# Minibinder edits against a TlpA family protein disulfide reductase

The target was a TlpA family protein disulfide reductase from Sphaerotilaceae.

Target sequence: MDGGRWSLAPARGRPVLLNFWASWCEPCRAEMPSLELLAERHAAAGLEVLAVNFRETDAAIRRFLGVMPVSLPILRDADGGAAKAFGVRMFPTTVAIGRDGRVAWSAVGEADWTGALTRPWIAALLAG

Starting minibinder sequence: QPYGFPPEGPDAFFAIALFLRALRRRRARRARGEEPSPEEEREYREHRERFLRFARANGLEYVEDQ

The two are predicted to dock like this:
């Protein structure tokens, strides 16, 4: 097909959680503290967590952060293109990207990211 | 494919990790009222630039600390 080398297998990256949220989304806000704790607990193991805001302006996000500070790095999906590309249709949705750079799983709806139900998901992601 | 991202290589996720580590260190210094060294500032800018390229490639914009 092509003459160039193309492979992700020999060089493993770090797993990433993309948390899709919006300031008007109460369940998004409700899960944020547990997601921040998850990020802190697993940072040394290489887990990275990014909060992807759905279609809000920089000013609206900053107003929200003035009321509810969020320590996670925030990316803005201004036109909703990233949400569409990852198949995100409800908020919150957390998309896990494995060390191979591919989507490993998606979690639709609010979760307790420090709880027993999510623990095997995180362990599998880190092991991969 | 219309919805496929290019395969994400280790460089893309390495760029995320390096920037986030540099950002955490920068935030800690600011909380202590410390000035970064010229080397620390250059390293931060380099990691940030790679991260911003990753974000743009995926249609995303980083919301800066203010």
């Amino acid at each position: 097909m092509d003459g160039g080398r193309w492979s992700l297998a020999p060089a493993r990256g770090r797993p990433v959680l993309l948390n899709f949220w919006a300031s008007w989304c109460e369940p998004c806000r409700a899960e944020m503290p547990s997601l921040e704790l998850l990020a802190e607990r697993h940072a040394a193991a290489g887990l990275e967590v990014l909060a992807v805001n759905f279609r809000e302006t920089d000013a609206a996000i900053r107003r929200f952060l003035g009321v509810m500070p969020v320590s996670l790095p925030i990316l803005r999906d201004a036109d909703g293109g990233a949400a569409k590309a990852f198949g995100v249709r409800m908020f919150p949705t957390t998309v896990a990207i494995g060390r191979d750079g591919r989507v490993a799983w998606s979690a639709v709806g609010e979760a307790d990211w420090t709880g027993a139900l999510t623990r095997p998901w995180i362990a599998a992601l880190l092991a991969g | 494919q219309p919805y496929g991202f290019p395969p994400e290589g280790p460089d893309a996720f390495f760029a995320i990790a390096l920037f986030l580590r540099a950002l955490r260190r920068r935030r800690a210094r600011r909380a202590r009222g410390e000035e970064p060294s010229p080397e620390e500032e250059r390293e931060y800018r380099e990691h940030r630039e790679r991260f911003l390229r990753f974000a743009r490639a995926n249609g995303l914009e980083y919301v800066e600390d203010q």

All structures and binding outcomes described here were predicted by computer, and none was measured.

## 1. G9P

G9P gave a predicted loss in binding relative to the starting design. Neither glycine nor proline at this binder loop position made steady contact with the target, yet the pose shifted. Binder Phe5 and Leu60 lost contact with target Phe86 and Ala82, respectively, while binder Tyr62 reached target Pro73. Proline may have restricted the backbone just before the first helix.

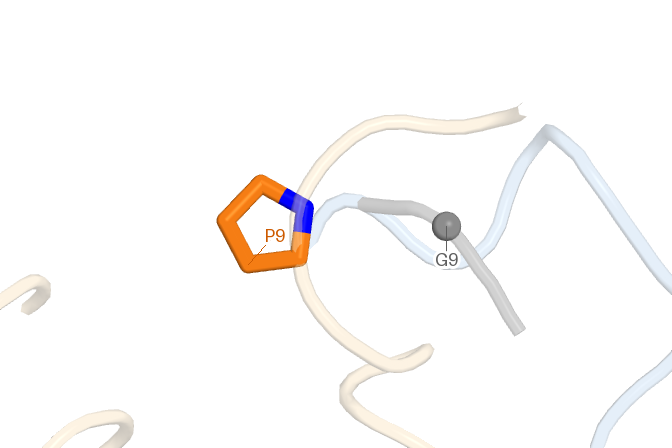
G9P, with the old binder laid onto the new pose and no target residue near enough to draw; close-ups show old side chains in gray, new ones in orange and target residues in blue. Only one of the repeated predictions is pictured each time, with dashes for its possible hydrogen bonds; only those that persist from model to model count as bonds in the text.

## 2. A17R/S37T/Q66R

The A17R/S37T/Q66R mutant was predicted to bind more weakly. It could not be placed reliably on the target, so its contacts were unknown. Binder Ala17, in the first helix, had rested against target Arg14, where a second arginine could cause crowding and charge repulsion. In the binder's loops, Ser37 had made no steady contact and Gln66 had only grazed target Arg62.

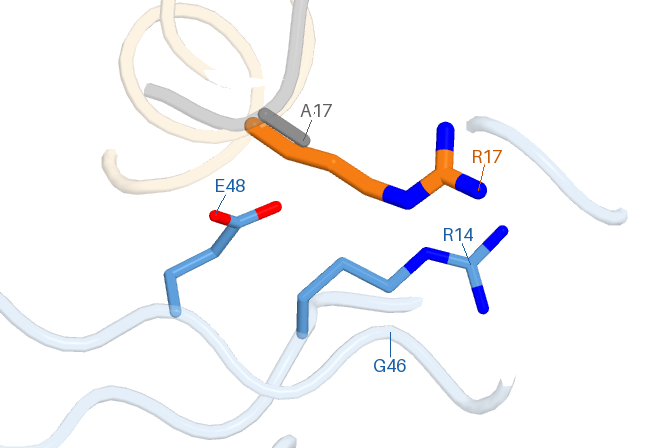
A17R beside target Arg14, Gly46 and Glu48.

## 3. F5V/I16F/G59Y

A large predicted loss followed F5V/I16F/G59Y, and the binding mode became uncertain. Binder Phe5 had reached from its loop to target Phe86, helical Ile16 had lain against target Glu48 and Leu50, and Gly59 had skimmed target Arg76 and Asp77. Valine might be too short at the first site and the rings too bulky at the others, but these effects could not be separated.

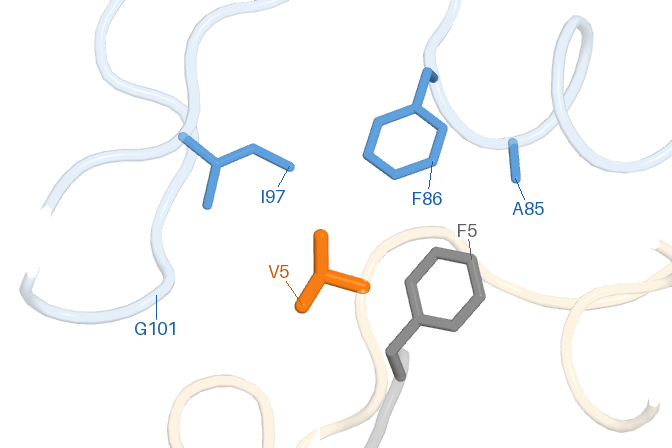
F5V with target Ala85, Phe86, Ile97 and Gly101.

## 4. P7M/G59K/E64W

P7M/G59K/E64W was computed to be strongly unfavorable, with no dependable model of the complex. All three edits lay in binder loops. Pro7 had made no steady contact, and Glu64 had formed a backbone hydrogen bond with target Arg62. Gly59 was again replaced by a large residue, which may have limited the backbone's flexibility, though neither companion edit could be ruled out.

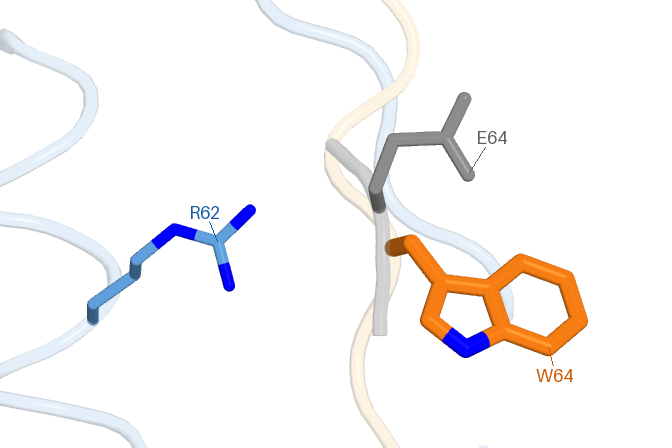
E64W next to target Arg62.

## 5. P10E/F13E/L60I

P10E/F13E/L60I was expected to reduce affinity sharply, and no trustworthy pose emerged. In the binder's first helix, Pro10 had made no steady contact, whereas Phe13 had covered target Val16, Ile97 and Gly101, a patch where a charged carboxylate could be costly to bury. Binder Leu60 had nestled against target Leu75, Asp77 and Ala82. Isoleucine branches closer to the backbone and might fit that site differently.

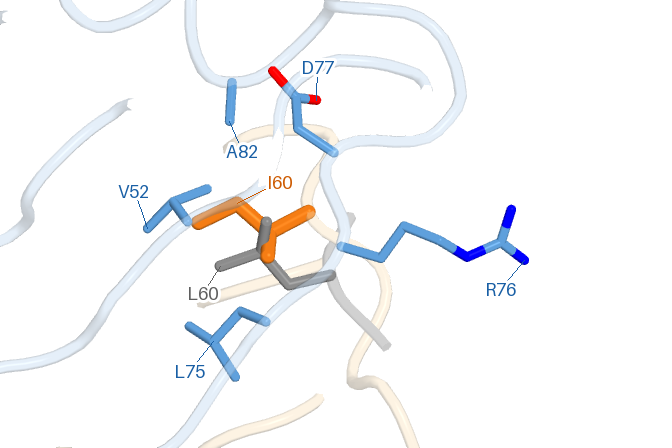
L60I among target Val52, Leu75, Arg76, Asp77 and Ala82.

## 6. Q66R

Q66R alone left predicted binding essentially unchanged and was not kept. Like the glutamine before it, the binder's terminal arginine only brushed target Arg62. Binder Arg24 and Tyr62 picked up target Ala43 and Pro73, respectively, while binder Leu60 lost target Ala82. This result suggested that the predicted loss in mutant 2 involved A17R, S37T or both.

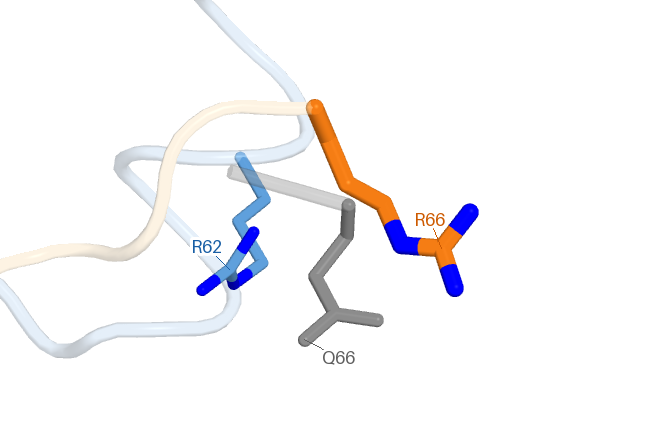
Q66R near target Arg62.

## 7. E61M

The E61M mutant was predicted to bind more weakly, and its position on the target was unresolved. Glu61, in the binder's C-terminal loop, had engaged target Arg76 through close packing, a hydrogen bond between backbones and a salt bridge. Methionine can offer packing and the same backbone groups but has no charge, so the missing salt bridge was the likeliest explanation.

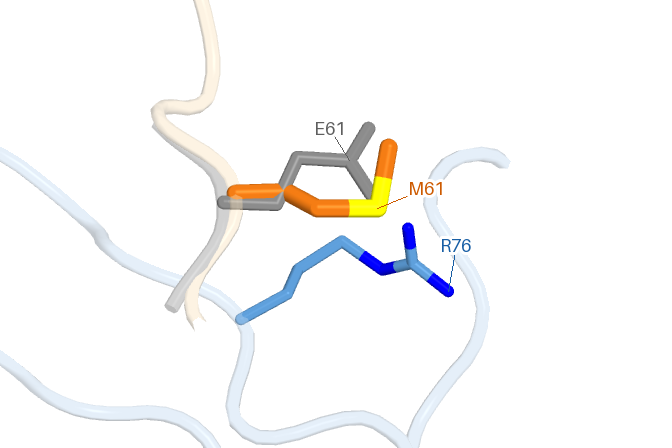
E61M alongside target Arg76.

## 8. F13L/I16A/G59L

F13L/I16A/G59L produced a large predicted loss, with no reliable binding mode. Two edits shrank neighboring side chains on the binder's first helix: Phe13, which had met target Val16, Ile97 and Gly101, and Ile16, which had met target Glu48 and Leu50. Together they may have left this surface poorly filled. Binder Gly59 was also replaced, as in two earlier mutants with large predicted losses.

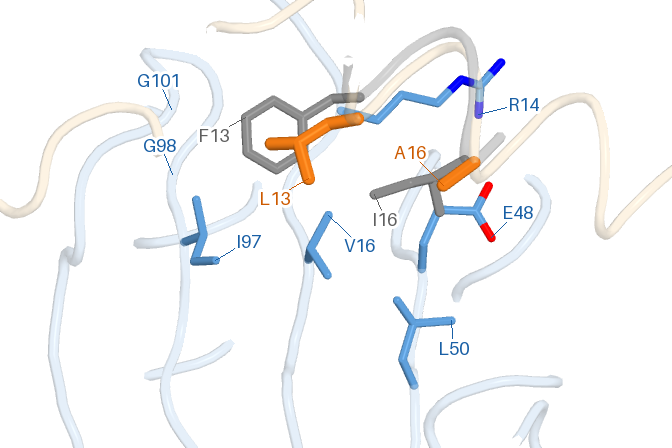
F13L/I16A laid onto the earlier design's pose, with target residues including Val16, Glu48, Leu50 and Ile97.

## 9. E8D/L20G/V63I

E8D/L20G/V63I was predicted to bind more tightly and became the best design so far. In the binder's C-terminal loop, Ile63 kept valine's contacts with target Ile61 and Ile74, including the backbone hydrogen bond to Ile74, and also reached target Asp58, Arg62 and Arg76. Binder residue 8 made no steady contact in either form. In the first helix, Leu20 had lain against target Glu48, Leu50 and Pro73, whereas Gly20 only grazed Glu48.

The pose shifted, bringing binder Phe51 to target Leu50, binder Arg24 to target Ala43, and binder Glu61 near the like-charged target Asp58. Binder Leu60 lost target Ala82. Fuller packing by Ile63 and room freed by Gly20 were both plausible contributors, but neither edit was tested alone.

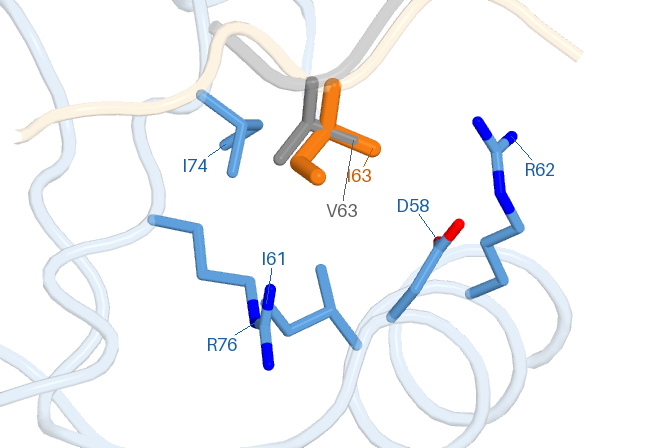
V63I surrounded by target Asp58, Ile61, Arg62, Ile74 and Arg76.

## 10. Y62F

Y62F was computed to be unfavorable relative to the best design so far. This binder loop residue touched target Pro73 with or without its hydroxyl, so its own contacts did not explain the result. The pose moved, however, separating binder Phe5 from target Phe86, binder Phe13 from target Gly13, and binder Arg24 from target Ala43. Binder Phe14 gained contact with target Arg14.

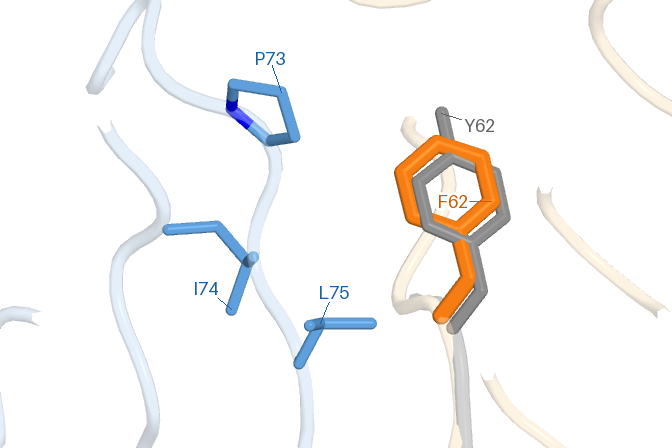
Y62F with target Pro73, Ile74 and Leu75.

## 11. P10I/L60R/Y62F

Predicted affinity fell steeply with P10I/L60R/Y62F, and the complex could not be modelled with confidence. Binder Pro10 had made no steady contact, Tyr62 had touched target Pro73, and Leu60 had sat against target Leu75 and Asp77. Although Asp77 offered an opposite charge, a long, charged arginine may have fitted poorly beside Leu75. The predicted loss exceeded that of Y62F alone, implicating at least one of the other edits.

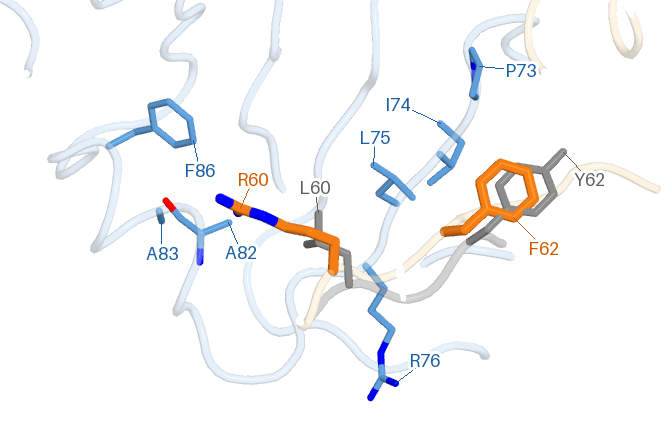
L60R/Y62F laid onto the earlier design's pose, with target residues including Pro73, Leu75, Arg76 and Ala82.

## 12. F14L

F14L brought a predicted gain and was carried into the best design so far. Phe14, in the binder's first helix, had made only glancing contact with target Arg12, and Leu14 made no steady contact at all. The pose shifted, so the smaller side chain may have let the helix settle differently, but no new contact accounted for the result.

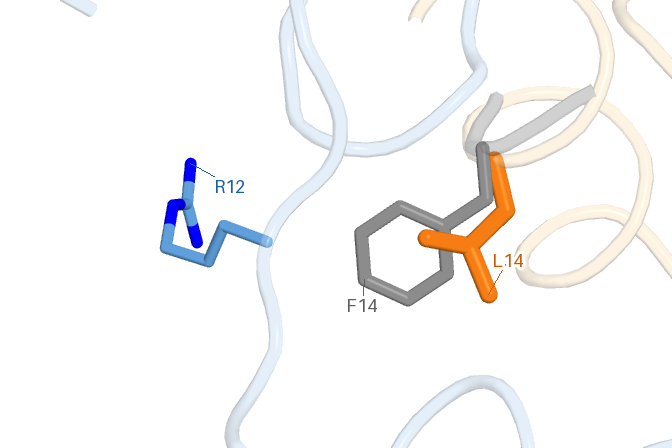
F14L near target Arg12.

## 13. E64N

E64N was expected to reduce affinity. Binder Glu64 had formed a backbone hydrogen bond with target Arg62, whereas Asn64 bonded to the backbone of target Val70, Leu72 and Ile74 and lay against Pro73 and Ile74. Binder Ile63 took up a backbone bond to Arg62 and touched target Asp58, and binder Pro6 reached target Phe86.

Meanwhile, binder Phe5, Leu23 and Glu61 lost their packing against target Ile97, Pro73 and Arg76, respectively. The new hydrogen bonds apparently did not compensate for these changes or for the missing negative charge near Arg62.

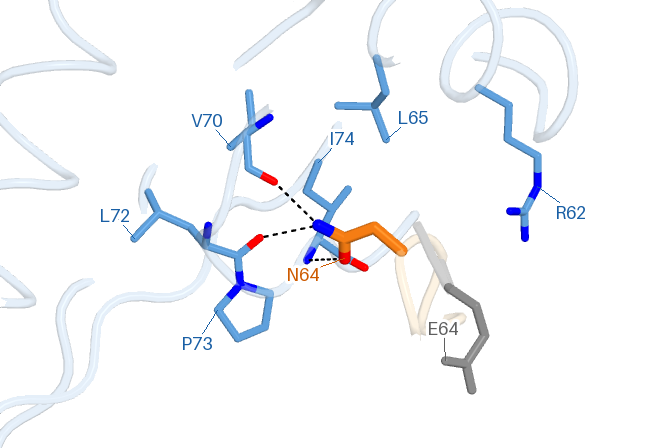
E64N with target residues including Arg62, Val70, Leu72, Pro73 and Ile74.

## 14. G4D/P7A/Q66R

The G4D/P7A/Q66R mutant showed a predicted loss. Gly4, in the binder's N-terminal loop, had skimmed target Phe86, Gly101 and Val103, while Asp4 leaned against target Arg102 and formed a salt bridge with it. Binder residue 7 still made no steady contact. Binder Gln66 had made none either, but Arg66 placed a positive charge close to target Arg62. That repulsion, or a looser loop without Pro7, may have outweighed the salt bridge.

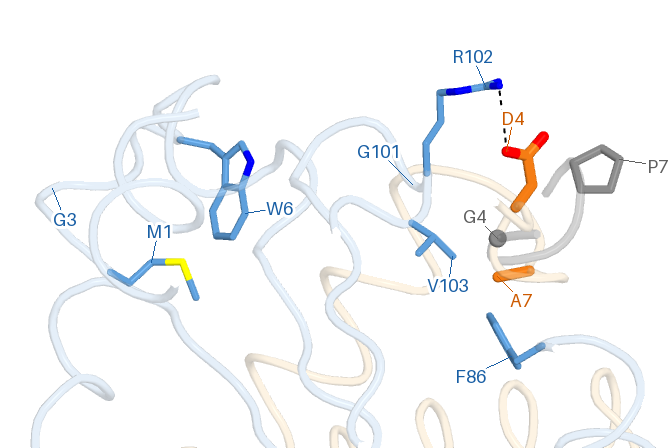
G4D/P7A with target residues including Phe86, Gly101, Arg102 and Val103.

## 15. F13Y/L60F/I63V

F13Y/L60F/I63V was predicted to bind much more weakly and yielded no credible pose. Binder Phe13 had been enclosed by target Gly13, Val16, Ile97, Arg99 and Gly101, perhaps leaving little room for an added hydroxyl. L60F put a ring where leucine had met target Leu75 and Asp77, and I63V shortened a side chain touching target Ile61, Arg62, Ile74 and Arg76. Any of the three could have disturbed the fit.

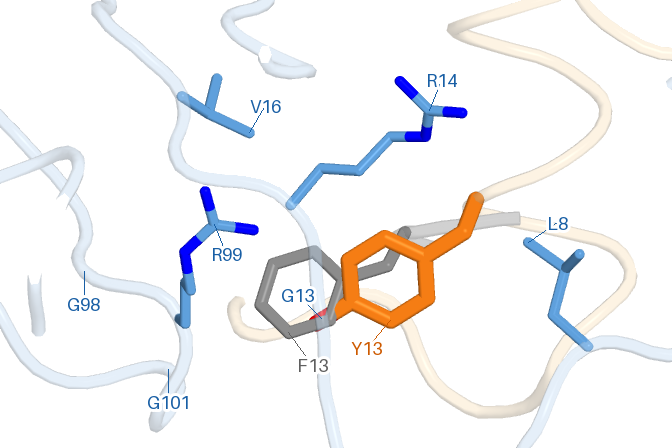
F13Y with target residues including Gly13, Val16, Arg99 and Gly101.

## 16. G4S/F5E/L23E

G4S/F5E/L23E was computed to be highly unfavorable, and its placement on the target was uncertain. Binder Phe5 had rested on target Val16 and Ile97, with a backbone hydrogen bond to target Gly101. Leu23, in the binder's first helix, had covered target Pro73. Both glutamates thus introduced charge at nonpolar contacts, a probable cost. Binder Gly4 had touched the target only lightly.

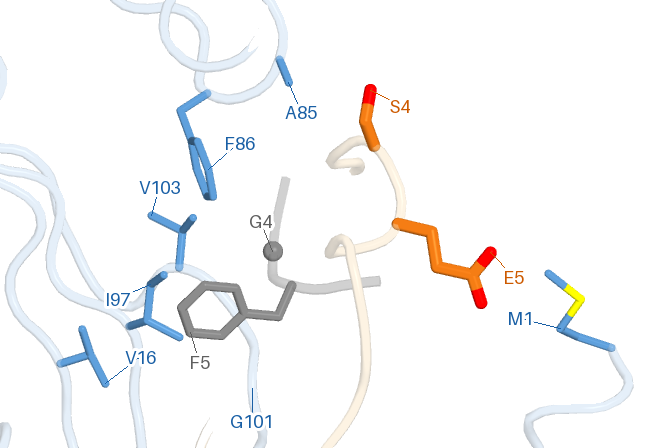
G4S/F5E laid onto the earlier design's pose, with target residues including Val16, Phe86, Ile97 and Gly101.

## 17. G4D/F13Q/Y62F

G4D/F13Q/Y62F was expected to enhance affinity and became the best design so far. Binder Asp4 again formed the salt bridge with target Arg102 that glycine could not. Binder Gln13 gave up phenylalanine's contacts with target Val16, Ile97, Arg99 and Gly101, instead lying against target Gly13 and Arg14 and hydrogen bonding to the backbone of Arg14 and Gly98. Binder Phe62 kept tyrosine's contacts with target Pro73 and Leu75, while binder Arg24 and Arg27 lost packing against target Ala43 and Ser71, respectively.

A neutral amide may suit these target loops because it can donate hydrogen bonds to backbone carbonyls, which glutamate and leucine cannot, and is more flexible than tyrosine. F13Q was never isolated, however, and both companion edits had appeared in mutants with predicted losses, so the credit belonged to the combination.

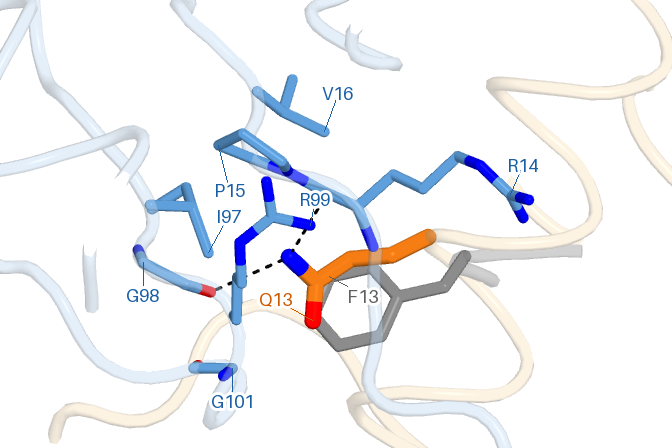
F13Q with target residues including Arg14, Val16, Ile97 and Gly98.

## 18. D4E/F5E/L60I

A large predicted loss accompanied D4E/F5E/L60I, leaving no dependable pose. D4E preserved the charge that had paired with target Arg102 but lengthened the side chain. F5E removed the binder ring that now sat against target Leu18 and Ile97, and L60I reshaped the side chain facing target Leu75, Asp77 and Ala82. The latter two edits had each appeared in an earlier large predicted loss, making them the stronger suspects.

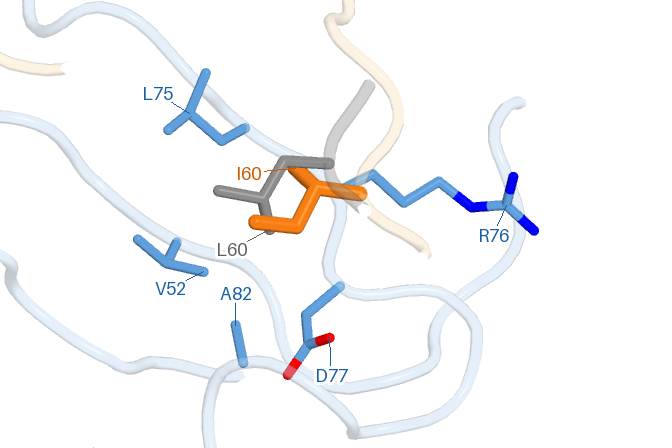
L60I beside target Val52, Leu75, Arg76, Asp77 and Ala82.

## 19. D4E/R24G/L60A

The D4E/R24G/L60A mutant was predicted to bind far more weakly and could not be positioned reliably. R24G removed the binder side chain that had formed a salt bridge with target Glu48, and glycine may also have weakened the first helix. L60A left little side chain to meet target Leu75, Asp77 and Ala82, while D4E again altered the partner of target Arg102. Their separate effects were unknown.

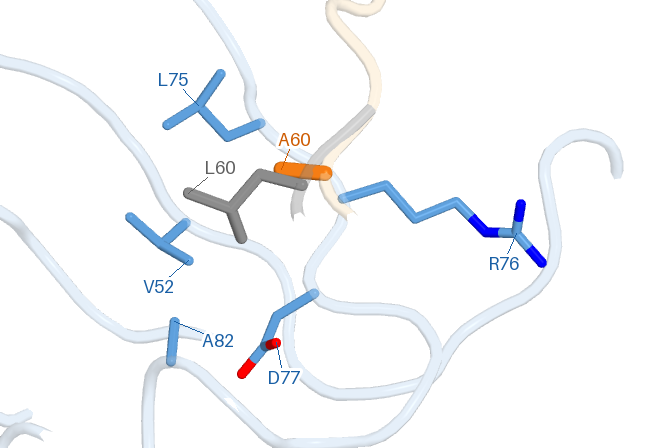
L60A among target Val52, Leu75, Arg76, Asp77 and Ala82.

## Final design and the target's preferences

The best design overall was mutant 17, which carried G4D/E8D/F13Q/F14L/L20G/Y62F/V63I relative to the start. It was predicted to bind much more tightly than the starting design, and its interface was modelled with confidence.

Final sequence: QPYDFPPDGPDAQLAIALFGRALRRRRARRARGEEPSPEEEREYREHRERFLRFARANGLEFIEDQ

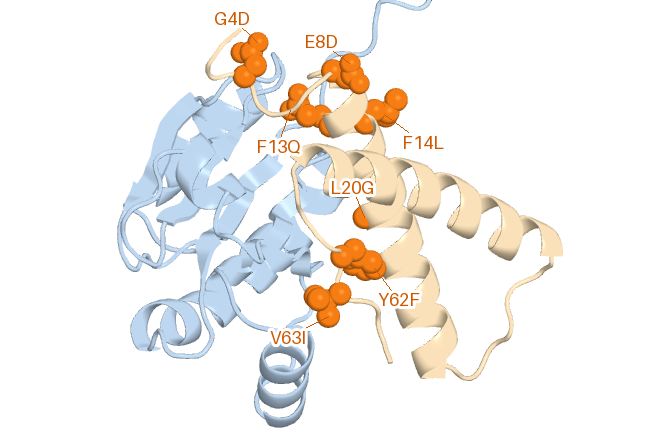
The final complex, with the target in pale blue, the binder in pale orange and the side chains that differ from the start as orange spheres.

The predictions favored a binder whose C-terminal loop ran along the target strand from Ile74 to Arg76, held by backbone hydrogen bonds from binder residues 61 and 63. That loop presented leucine at 60, an acidic side chain at 61 for target Arg76, an aromatic ring at 62 and isoleucine at 63. Glu64 was preferred to asparagine. Nonpolar binder residues covered the adjoining surface: Phe5 on target Leu18 and Ile97, Ile16 on Val16 and Leu50, Leu23 on Pro73, and Phe51 on Leu50 and Leu75.

Around this core, the favored design paired binder Asp4 with target Arg102 and binder Arg24 with target Glu48, while binder Gln13 and Arg27 hydrogen bonded to the target's backbone. It kept small residues at binder positions 17 and 20, and leucine rather than phenylalanine at 14.

Among single edits, the predictions disfavored proline at binder position 9, methionine at 61 and, in an earlier background, removal of the Tyr62 hydroxyl. Every mutant that replaced binder Phe5, Ile16, Gly59 or Leu60 showed a large predicted loss, although each carried other edits too. Overall, the predictions favored preserving those residues, keeping charge off the nonpolar contacts and avoiding positive side chains beside target Arg14 and, less certainly, Arg62.